Antibody Fv variants against TonB

The target is the energy transducer TonB from Commensalibacter intestini.

Target sequence: MRIERLILSQDGLILSLGGRPLNGISIEYPKAMIQAGKEGEVSLSCDIEETGVTSHCHITQSSGEKSFDAESLQYVRQAHYKPRLNHGVVEKEYARQYLFKFQKEQ

Starting Fv, with heavy (HC) and light (LC) chains each numbered sequentially: VH: EVQLVESGAEVVKPGASVKMSCKASGYTFTYYYMHWIKQTPGQGLEWIGAINTGNGETSYTQKFKVKATLTSDKSSSTAYMQLSSLTSEDSAVYFCARSGGNEQLPFYYWGQGTSVTVSS VL: DIVMTQSPASLTVSLGQRATISCRASKSVILDGFSEVHWYQQRPGQPPKLLIYLAEFLQSGVPARFNGSGSGTDFTLNIHPVEEEDAATYYCQHTLELPSTFGSGTKLEIK

Predicted structure:
Amino acid sequence: MRIERLILSQDGLILSLGGRPLNGISIEYPKAMIQAGKEGEVSLSCDIEETGVTSHCHITQSSGEKSFDAESLQYVRQAHYKPRLNHGVVEKEYARQYLFKFQKEQ
Amino acid sequence: EVQLVESGAEVVKPGASVKMSCKASGYTFTYYYMHWIKQTPGQGLEWIGAINTGNGETSYTQKFKVKATLTSDKSSSTAYMQLSSLTSEDSAVYFCARSGGNEQLPFYYWGQGTSVTVSS
Amino acid sequence: DIVMTQSPASLTVSLGQRATISCRASKSVILDGFSEVHWYQQRPGQPPKLLIYLAEFLQSGVPARFNGSGSGTDFTLNIHPVEEEDAATYYCQHTLELPSTFGSGTKLEIK
């Protein structure tokens, strides 16, 4: 599983596992967390429908901060991915795993 | 830039039908649900229904299941809503709105509204 | 259907003061630890604009003077300090299940 740098937020770095969405959405470092000087890590799971939309997204491990959790959840809920192919036929992908790590700018 | 541009105002007689459009640009049309919302002074905002523009599946509030028909055209990136058997109660502004890739998300982008006036 | 009850129907607030708008859901709207309630601003002649998602989180580009709070069934939108551009109608919405429904709206006037 490859770590990807999704988008450098205004005041920090966000690293992810789970794949880069096709639809150009962005994830931001929550302002409340910047102001509090906090870092965090969120684990999530989503299904990927045959259309490429996510479904049944939920947090599997909270960061302990609702702001990181909410930002990550909103991001994956808006994501569009290339659907899974099985011998050229699209099929639903179950329980794709996501990790988001919010780190302060170095 | 995401834009939703709706068709122009309609003045129609009771009993007629009207079909309005919502042309999308600035994103991949088939990746997102398109929603329709009715606005009246007395009722505020009412969710009519949504269409999955990728596969054509629709959902409706029960009140609107007979009144409204949602369709879309992938080639023109346009969603449509037809209202049938119009009465004065159908006079309203109708918005299209795009959620994220999931019906449970809020509406991030809205069209400018289509005004429908039903008068005899 | 889930009913969203919004109050007051209108209020007038002095420039620089606090506006408080309430919204109550007829049943809990929690999904996965978050309340599926969102707030919209609609200025005259314009479509609604998303302000707050999941009850308490600011949508990108929304000023920090907007604050959402609450969980489960009872929700509040606060605007402090109120500015002239905040004159609008505000709606809450749930997205827990279909059909999604809105509160009846609160018209905010600035004096």

All structures and effects on binding are computed predictions, not measurements.

1. Q: How is binding affected by LC Tyr53→Leu? A: Negatively, the prediction says. This framework tyrosine rests against the target's Gln74, and with leucine the complex cannot be modelled confidently. A flat ring probably offers the glutamine a better surface than a shorter, branched side chain does.

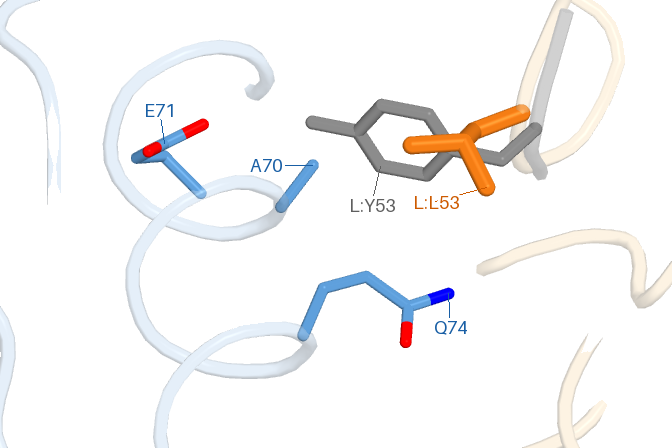
LC Tyr53→Leu beside target Ala70, Glu71 and Gln74, with the old side chain gray, the new one orange and target residues blue. Dashes in these pictures mark polar contacts in a single prediction; the description keeps to bonds found in a majority of the models.

2. Q: How does predicted affinity change with LC Leu54→Lys? A: It falls sharply. The CDR-L2 leucine only grazes target Ala70 and Arg77, yet lysine leaves no reliable pose. A positive charge may be hard to accommodate between a nonpolar alanine and an arginine.

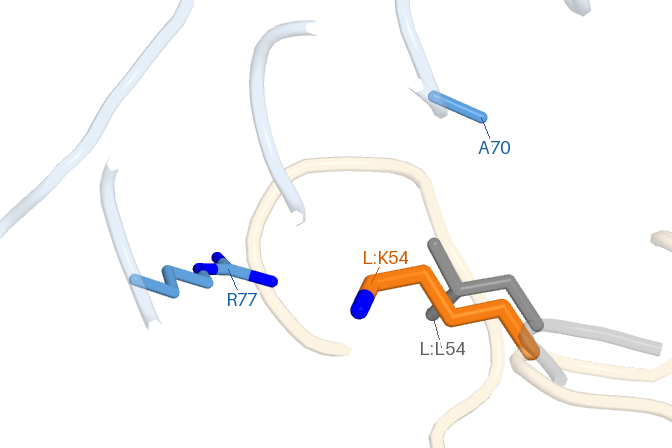
LC Leu54→Lys with target Ala70 and Arg77.

3. Q: Is HC Tyr108→His + LC Leu54→Trp worth pursuing? A: Not for binding, which is predicted to stay about the same. In CDR-H3, histidine gives up the tyrosine's hydrogen bond and packing with target Gln74 and only brushes Gln78. The tryptophan spreads across target Ala70, Leu73, Gln74 and Arg77. The effects may cancel, or both may be small; the starting design remains the current lead.

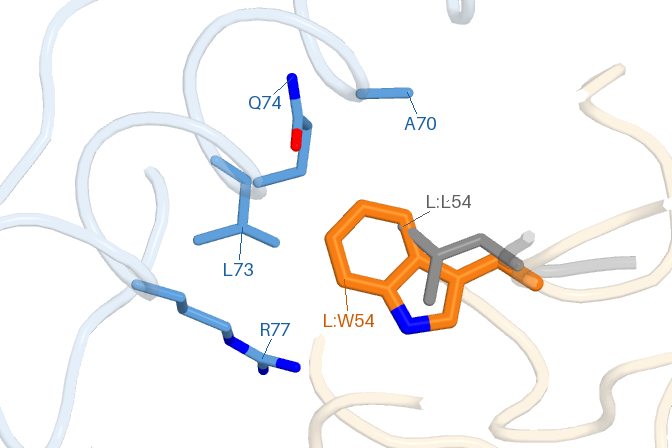
LC Leu54→Trp with target Ala70, Leu73, Gln74 and Arg77.

4. Q: Could HC Tyr31→Lys give the binder a tighter hold? A: No, a much looser hold is predicted. The CDR-H1 tyrosine lies against the target's loop residues Leu22, Asn23 and His80, while the lysine variant has no dependable placement. A thin, flexible chain probably cannot cover this patch as a ring does.

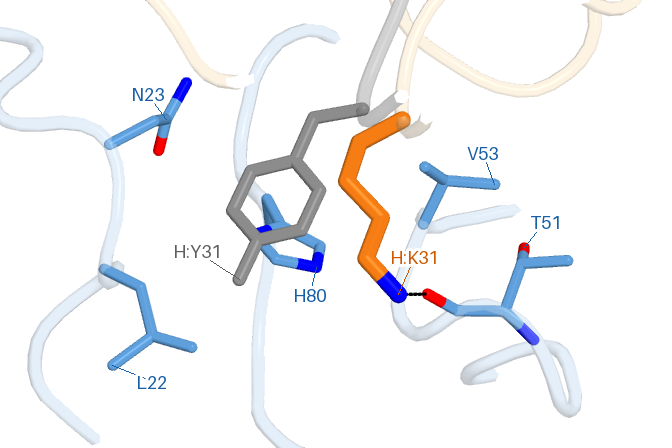
HC Tyr31→Lys with target Leu22, Asn23, Thr51, Val53 and His80.

5. Q: What verdict would you give HC Thr30→Gln + HC Tyr108→Ser? A: Unfavourable; modelled binding goes down. The CDR-H1 threonine just reaches target His80, and the tyrosine meets Gln74 and Gln78. Serine is probably too short to do the same, but the new pose is uncertain and neither substitution can be blamed alone.

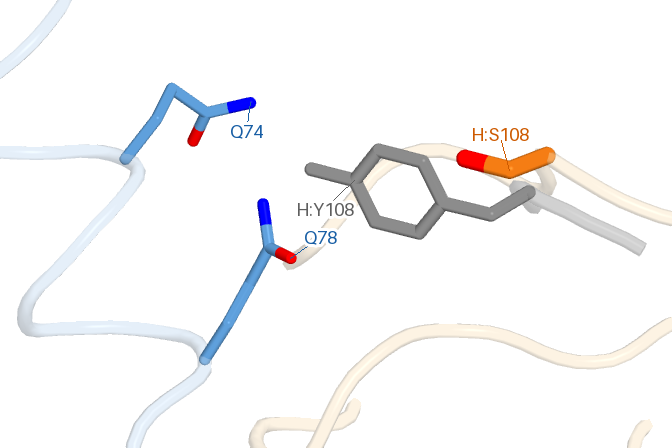
HC Tyr108→Ser with target Gln74 and Gln78.

6. Q: Is LC Phe57→Asn likely to harm binding? A: Yes, it is predicted to be harmful. The CDR-L2 phenylalanine covers Lys66, Ser67 and Ala70 on a target helix, and asparagine yields no convincing complex. A small polar amide presumably makes a poor replacement for that broad hydrophobic face.

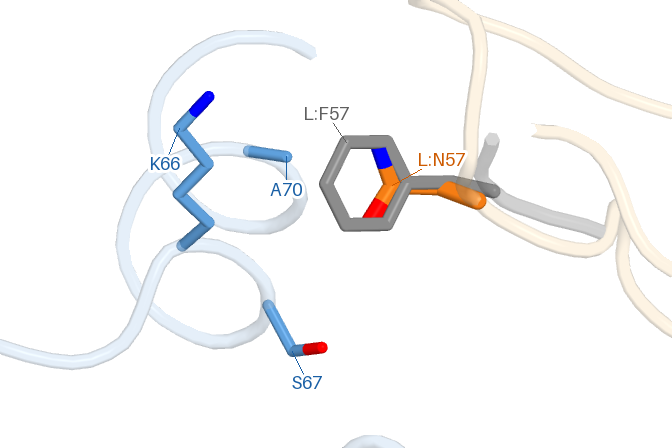
LC Phe57→Asn with target Lys66, Ser67 and Ala70.

7. Q: How is binding affected by LC Glu36→Asp? A: Very negatively, in the model. The CDR-L1 glutamate forms a salt bridge with target Arg77; with aspartate, the binding mode is unresolved. The charge is kept but the side chain is one carbon shorter, which suggests that reach matters.

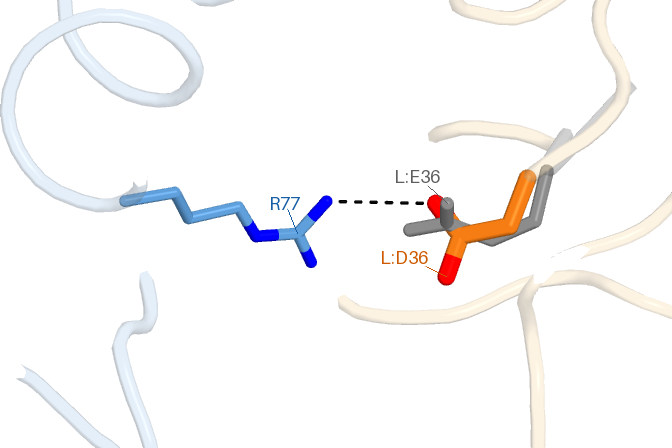
LC Glu36→Asp with target Arg77.

8. Q: How does predicted affinity change with HC Leu105→Thr + LC Asp32→Asn? A: It rises, and this variant becomes the current lead. In CDR-H3, threonine keeps the leucine's contact with target Arg77 but releases Gln78. In CDR-L1, the neutral asparagine sits against target His58, as aspartate did. HC Gly101 gains a backbone-to-backbone hydrogen bond with target Arg77, and LC Tyr53 now touches target Ala70. The interface may be settling more closely, though the credit cannot be divided between the substitutions.

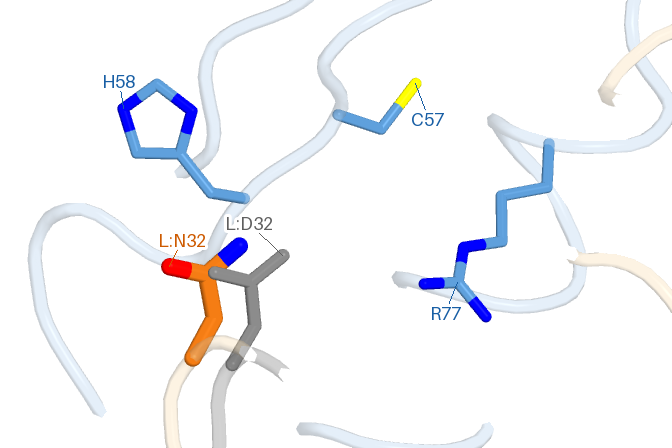
LC Asp32→Asn with target Cys57, His58 and Arg77.

9. Q: Is LC Phe34→Gln worth pursuing? A: No, it is expected to bind far worse. This CDR-L1 ring nestles against Asp69, Ala70 and Leu73 on the target helix, and glutamine gives no trustworthy pose. The largely nonpolar patch probably offers little to repay an amide for shedding its water.

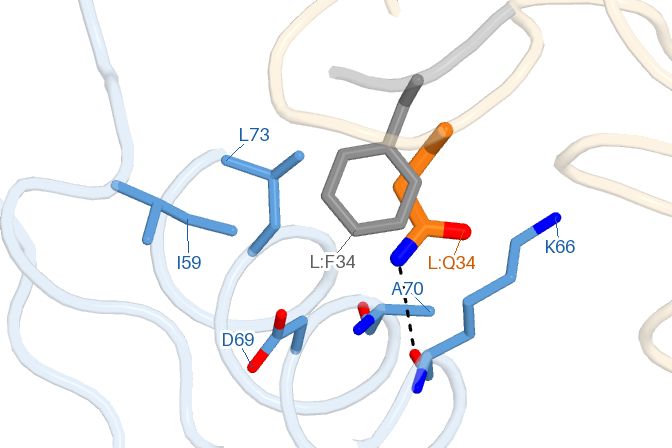
LC Phe34→Gln with target Ile59, Lys66, Asp69, Ala70 and Leu73.

10. Q: Could HC Gln104→Arg give a tighter hold? A: Yes, a tighter hold is predicted, and the substitution joins the current lead. The CDR-H3 glutamine hardly meets target Arg77, whereas arginine packs against it, while HC Tyr108 loses its packing on target Gln74. Two positive charges now sit close together. Arginines can stack their flat ends, which might offset the repulsion, but the contacts do not fully explain the gain.

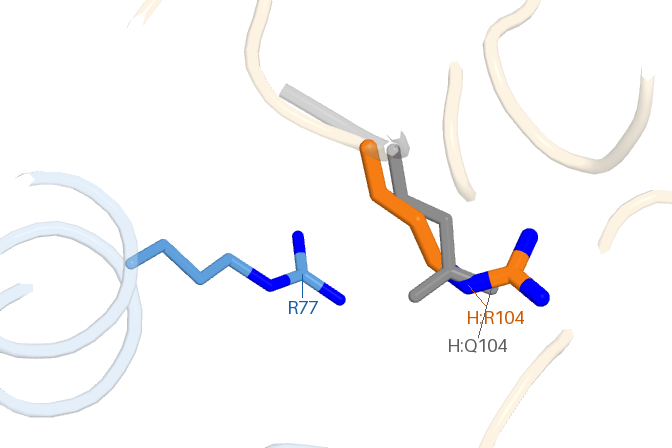
HC Gln104→Arg with target Arg77.

11. Q: What verdict would you give LC Asn32→Asp + LC Phe57→Tyr? A: Strongly unfavourable; computed binding drops steeply. One substitution restores a negative charge beside target His58, and the other adds a hydroxyl to the ring on target Lys66, Ser67 and Ala70. No firm pose emerges, and either change or both could be responsible.

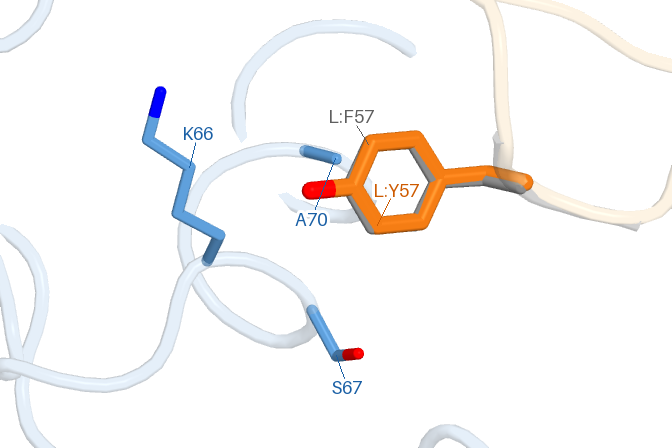
LC Phe57→Tyr with target Lys66, Ser67 and Ala70.

12. Q: Is LC Phe34→Leu likely to harm binding? A: No, it is predicted to help, and it enters the current lead. Leucine keeps target Asp69 and Ala70 and trades Leu73 for Lys66. LC Asn32 now packs against target Ile59 and hydrogen-bonds to its backbone, and HC Asn52 hydrogen-bonds to target Thr51. A smaller side chain that stays hydrophobic, unlike glutamine, may let neighbouring loops fit more closely.

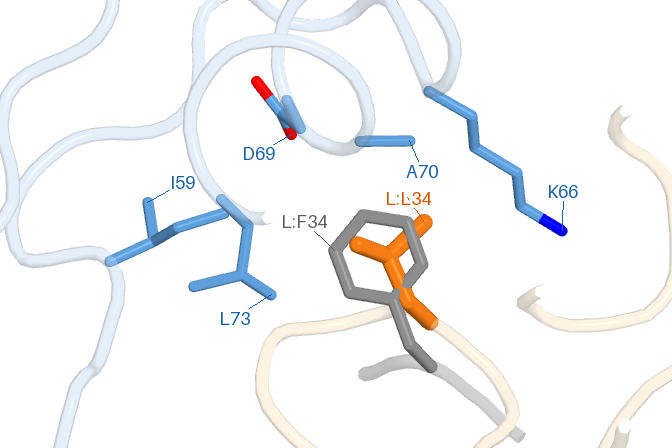
LC Phe34→Leu with target Ile59, Lys66, Asp69, Ala70 and Leu73.

13. Q: How is binding affected by HC Asn102→Gln + LC Glu56→Asp? A: Very negatively, by prediction. The CDR-H3 asparagine hydrogen-bonds to the side chain and backbone of target Thr54, and meets Arg77 through packing and a backbone hydrogen bond. The CDR-L2 glutamate forms a salt bridge with target Lys66. Lengthening one and shortening the other leaves the pose in doubt. Either could upset a distance-sensitive bond.

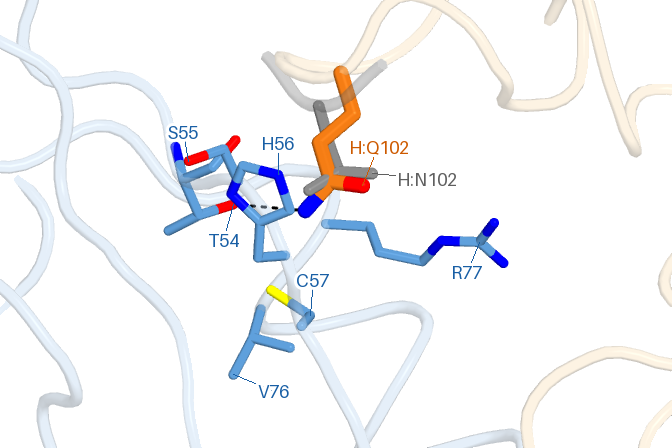
HC Asn102→Gln with target Thr54, Ser55, His56, Cys57, Val76 and Arg77.

14. Q: How does predicted affinity change with HC Tyr108→Lys? A: It rises, and the current lead takes the lysine. By now the tyrosine packs only against target Gln78, and lysine makes no lasting target contact. HC Asn102 gains packing on target Thr54 and LC Asn32 on target Leu73, while HC Gly101 loses its bond to target Arg77. The benefit seems indirect, and the earlier paired histidine and serine variants give no sign that simply removing the ring is enough.

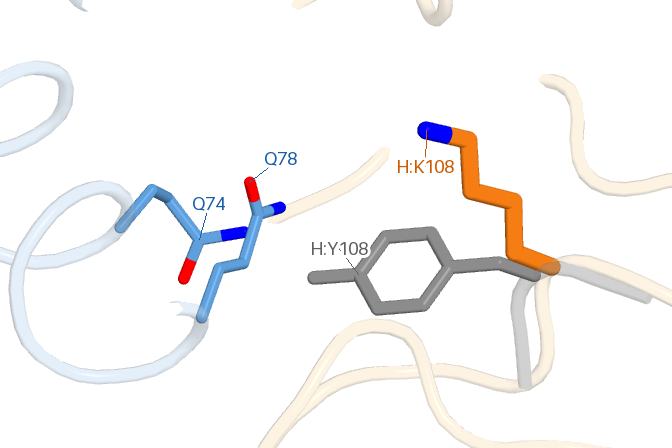
HC Tyr108→Lys with target Gln74 and Gln78.

15. Q: Is LC Tyr53→Val worth pursuing? A: No, its modelled binding is far worse. Valine scarcely reaches target Gln74, where the tyrosine packed, and LC Asn32 loses target Leu73. HC Glu103 picks up packing on target Ser55 and a hydrogen bond to the His56 backbone, apparently without compensating. As with leucine, the ring's reach seems to be missed.

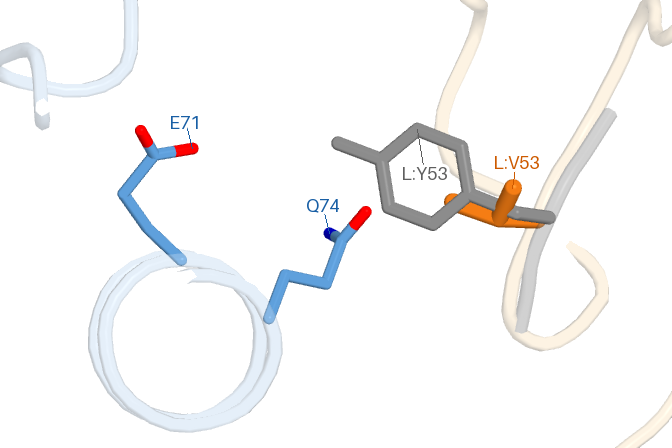
LC Tyr53→Val with target Glu71 and Gln74.

16. Q: Could LC Leu34→Ile give a tighter hold? A: No, the predicted hold is much looser. Leucine fits against target Lys66, Asp69 and Ala70, but its isomer cannot be placed with confidence. Isoleucine branches nearer the backbone than leucine or phenylalanine, so shape probably matters as well as hydrophobicity.

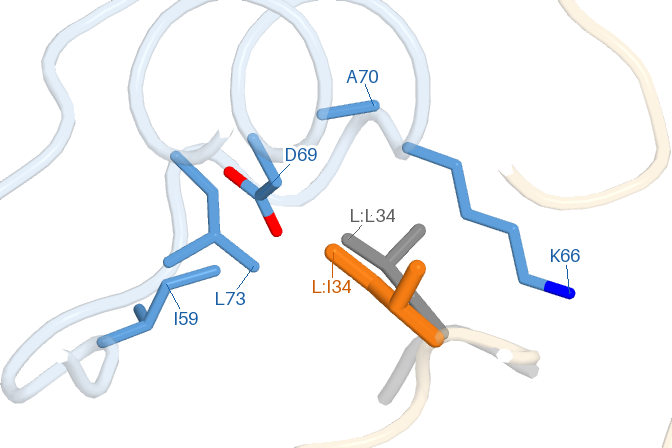
LC Leu34→Ile with target Ile59, Lys66, Asp69, Ala70 and Leu73.

The best design is variant 14, which carries HC Gln104→Arg + HC Leu105→Thr + HC Tyr108→Lys + LC Asp32→Asn + LC Phe34→Leu. It has a confidently modelled interface and is predicted to bind far better than the starting Fv.

Final sequence: VH: EVQLVESGAEVVKPGASVKMSCKASGYTFTYYYMHWIKQTPGQGLEWIGAINTGNGETSYTQKFKVKATLTSDKSSSTAYMQLSSLTSEDSAVYFCARSGGNERTPFKYWGQGTSVTVSS VL: DIVMTQSPASLTVSLGQRATISCRASKSVILNGLSEVHWYQQRPGQPPKLLIYLAEFLQSGVPARFNGSGSGTDFTLNIHPVEEEDAATYYCQHTLELPSTFGSGTKLEIK

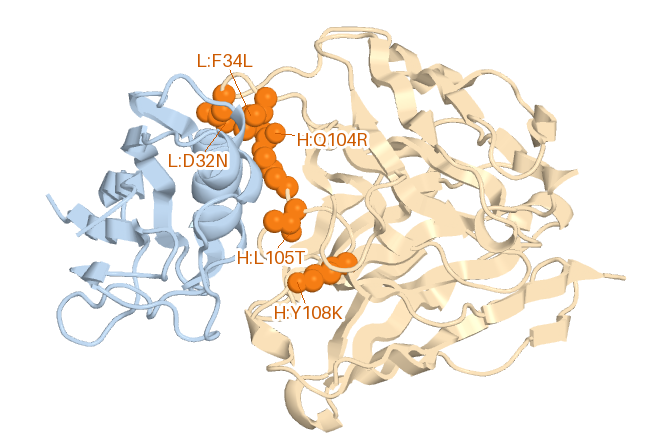
The whole final complex, with the target pale blue, the binder pale orange and side chains that differ from the start as orange spheres.

Along the target's helical face from Lys66 to Arg77, the predictions favor ring-shaped and nonpolar side chains: tyrosine at LC 53, leucine at LC 54, phenylalanine at LC 57 and leucine at LC 34. Glutamates at LC 36 and LC 56 pair with target Arg77 and Lys66. HC Arg104 and HC Thr105 also pack against target Arg77, while lysine is favored at HC 108 without a steady contact.

On the neighbouring strands and loops, the favored design uses asparagines for hydrogen bonds: HC Asn102 to target Thr54, HC Asn52 to target Thr51 and LC Asn32 to the target's Ile59 backbone. HC Tyr31 covers target Leu22, Asn23 and His80. The support for LC Asn32, LC Glu56, HC Asn102 and HC Thr105 comes from paired substitutions, so it is less certain.

The predictions argue against lysine at HC 31 or LC 54, leucine or valine at LC 53, asparagine at LC 57, aspartate at LC 36, and glutamine or isoleucine at LC 34. Even a conservative substitution can be costly here when it alters reach or branching.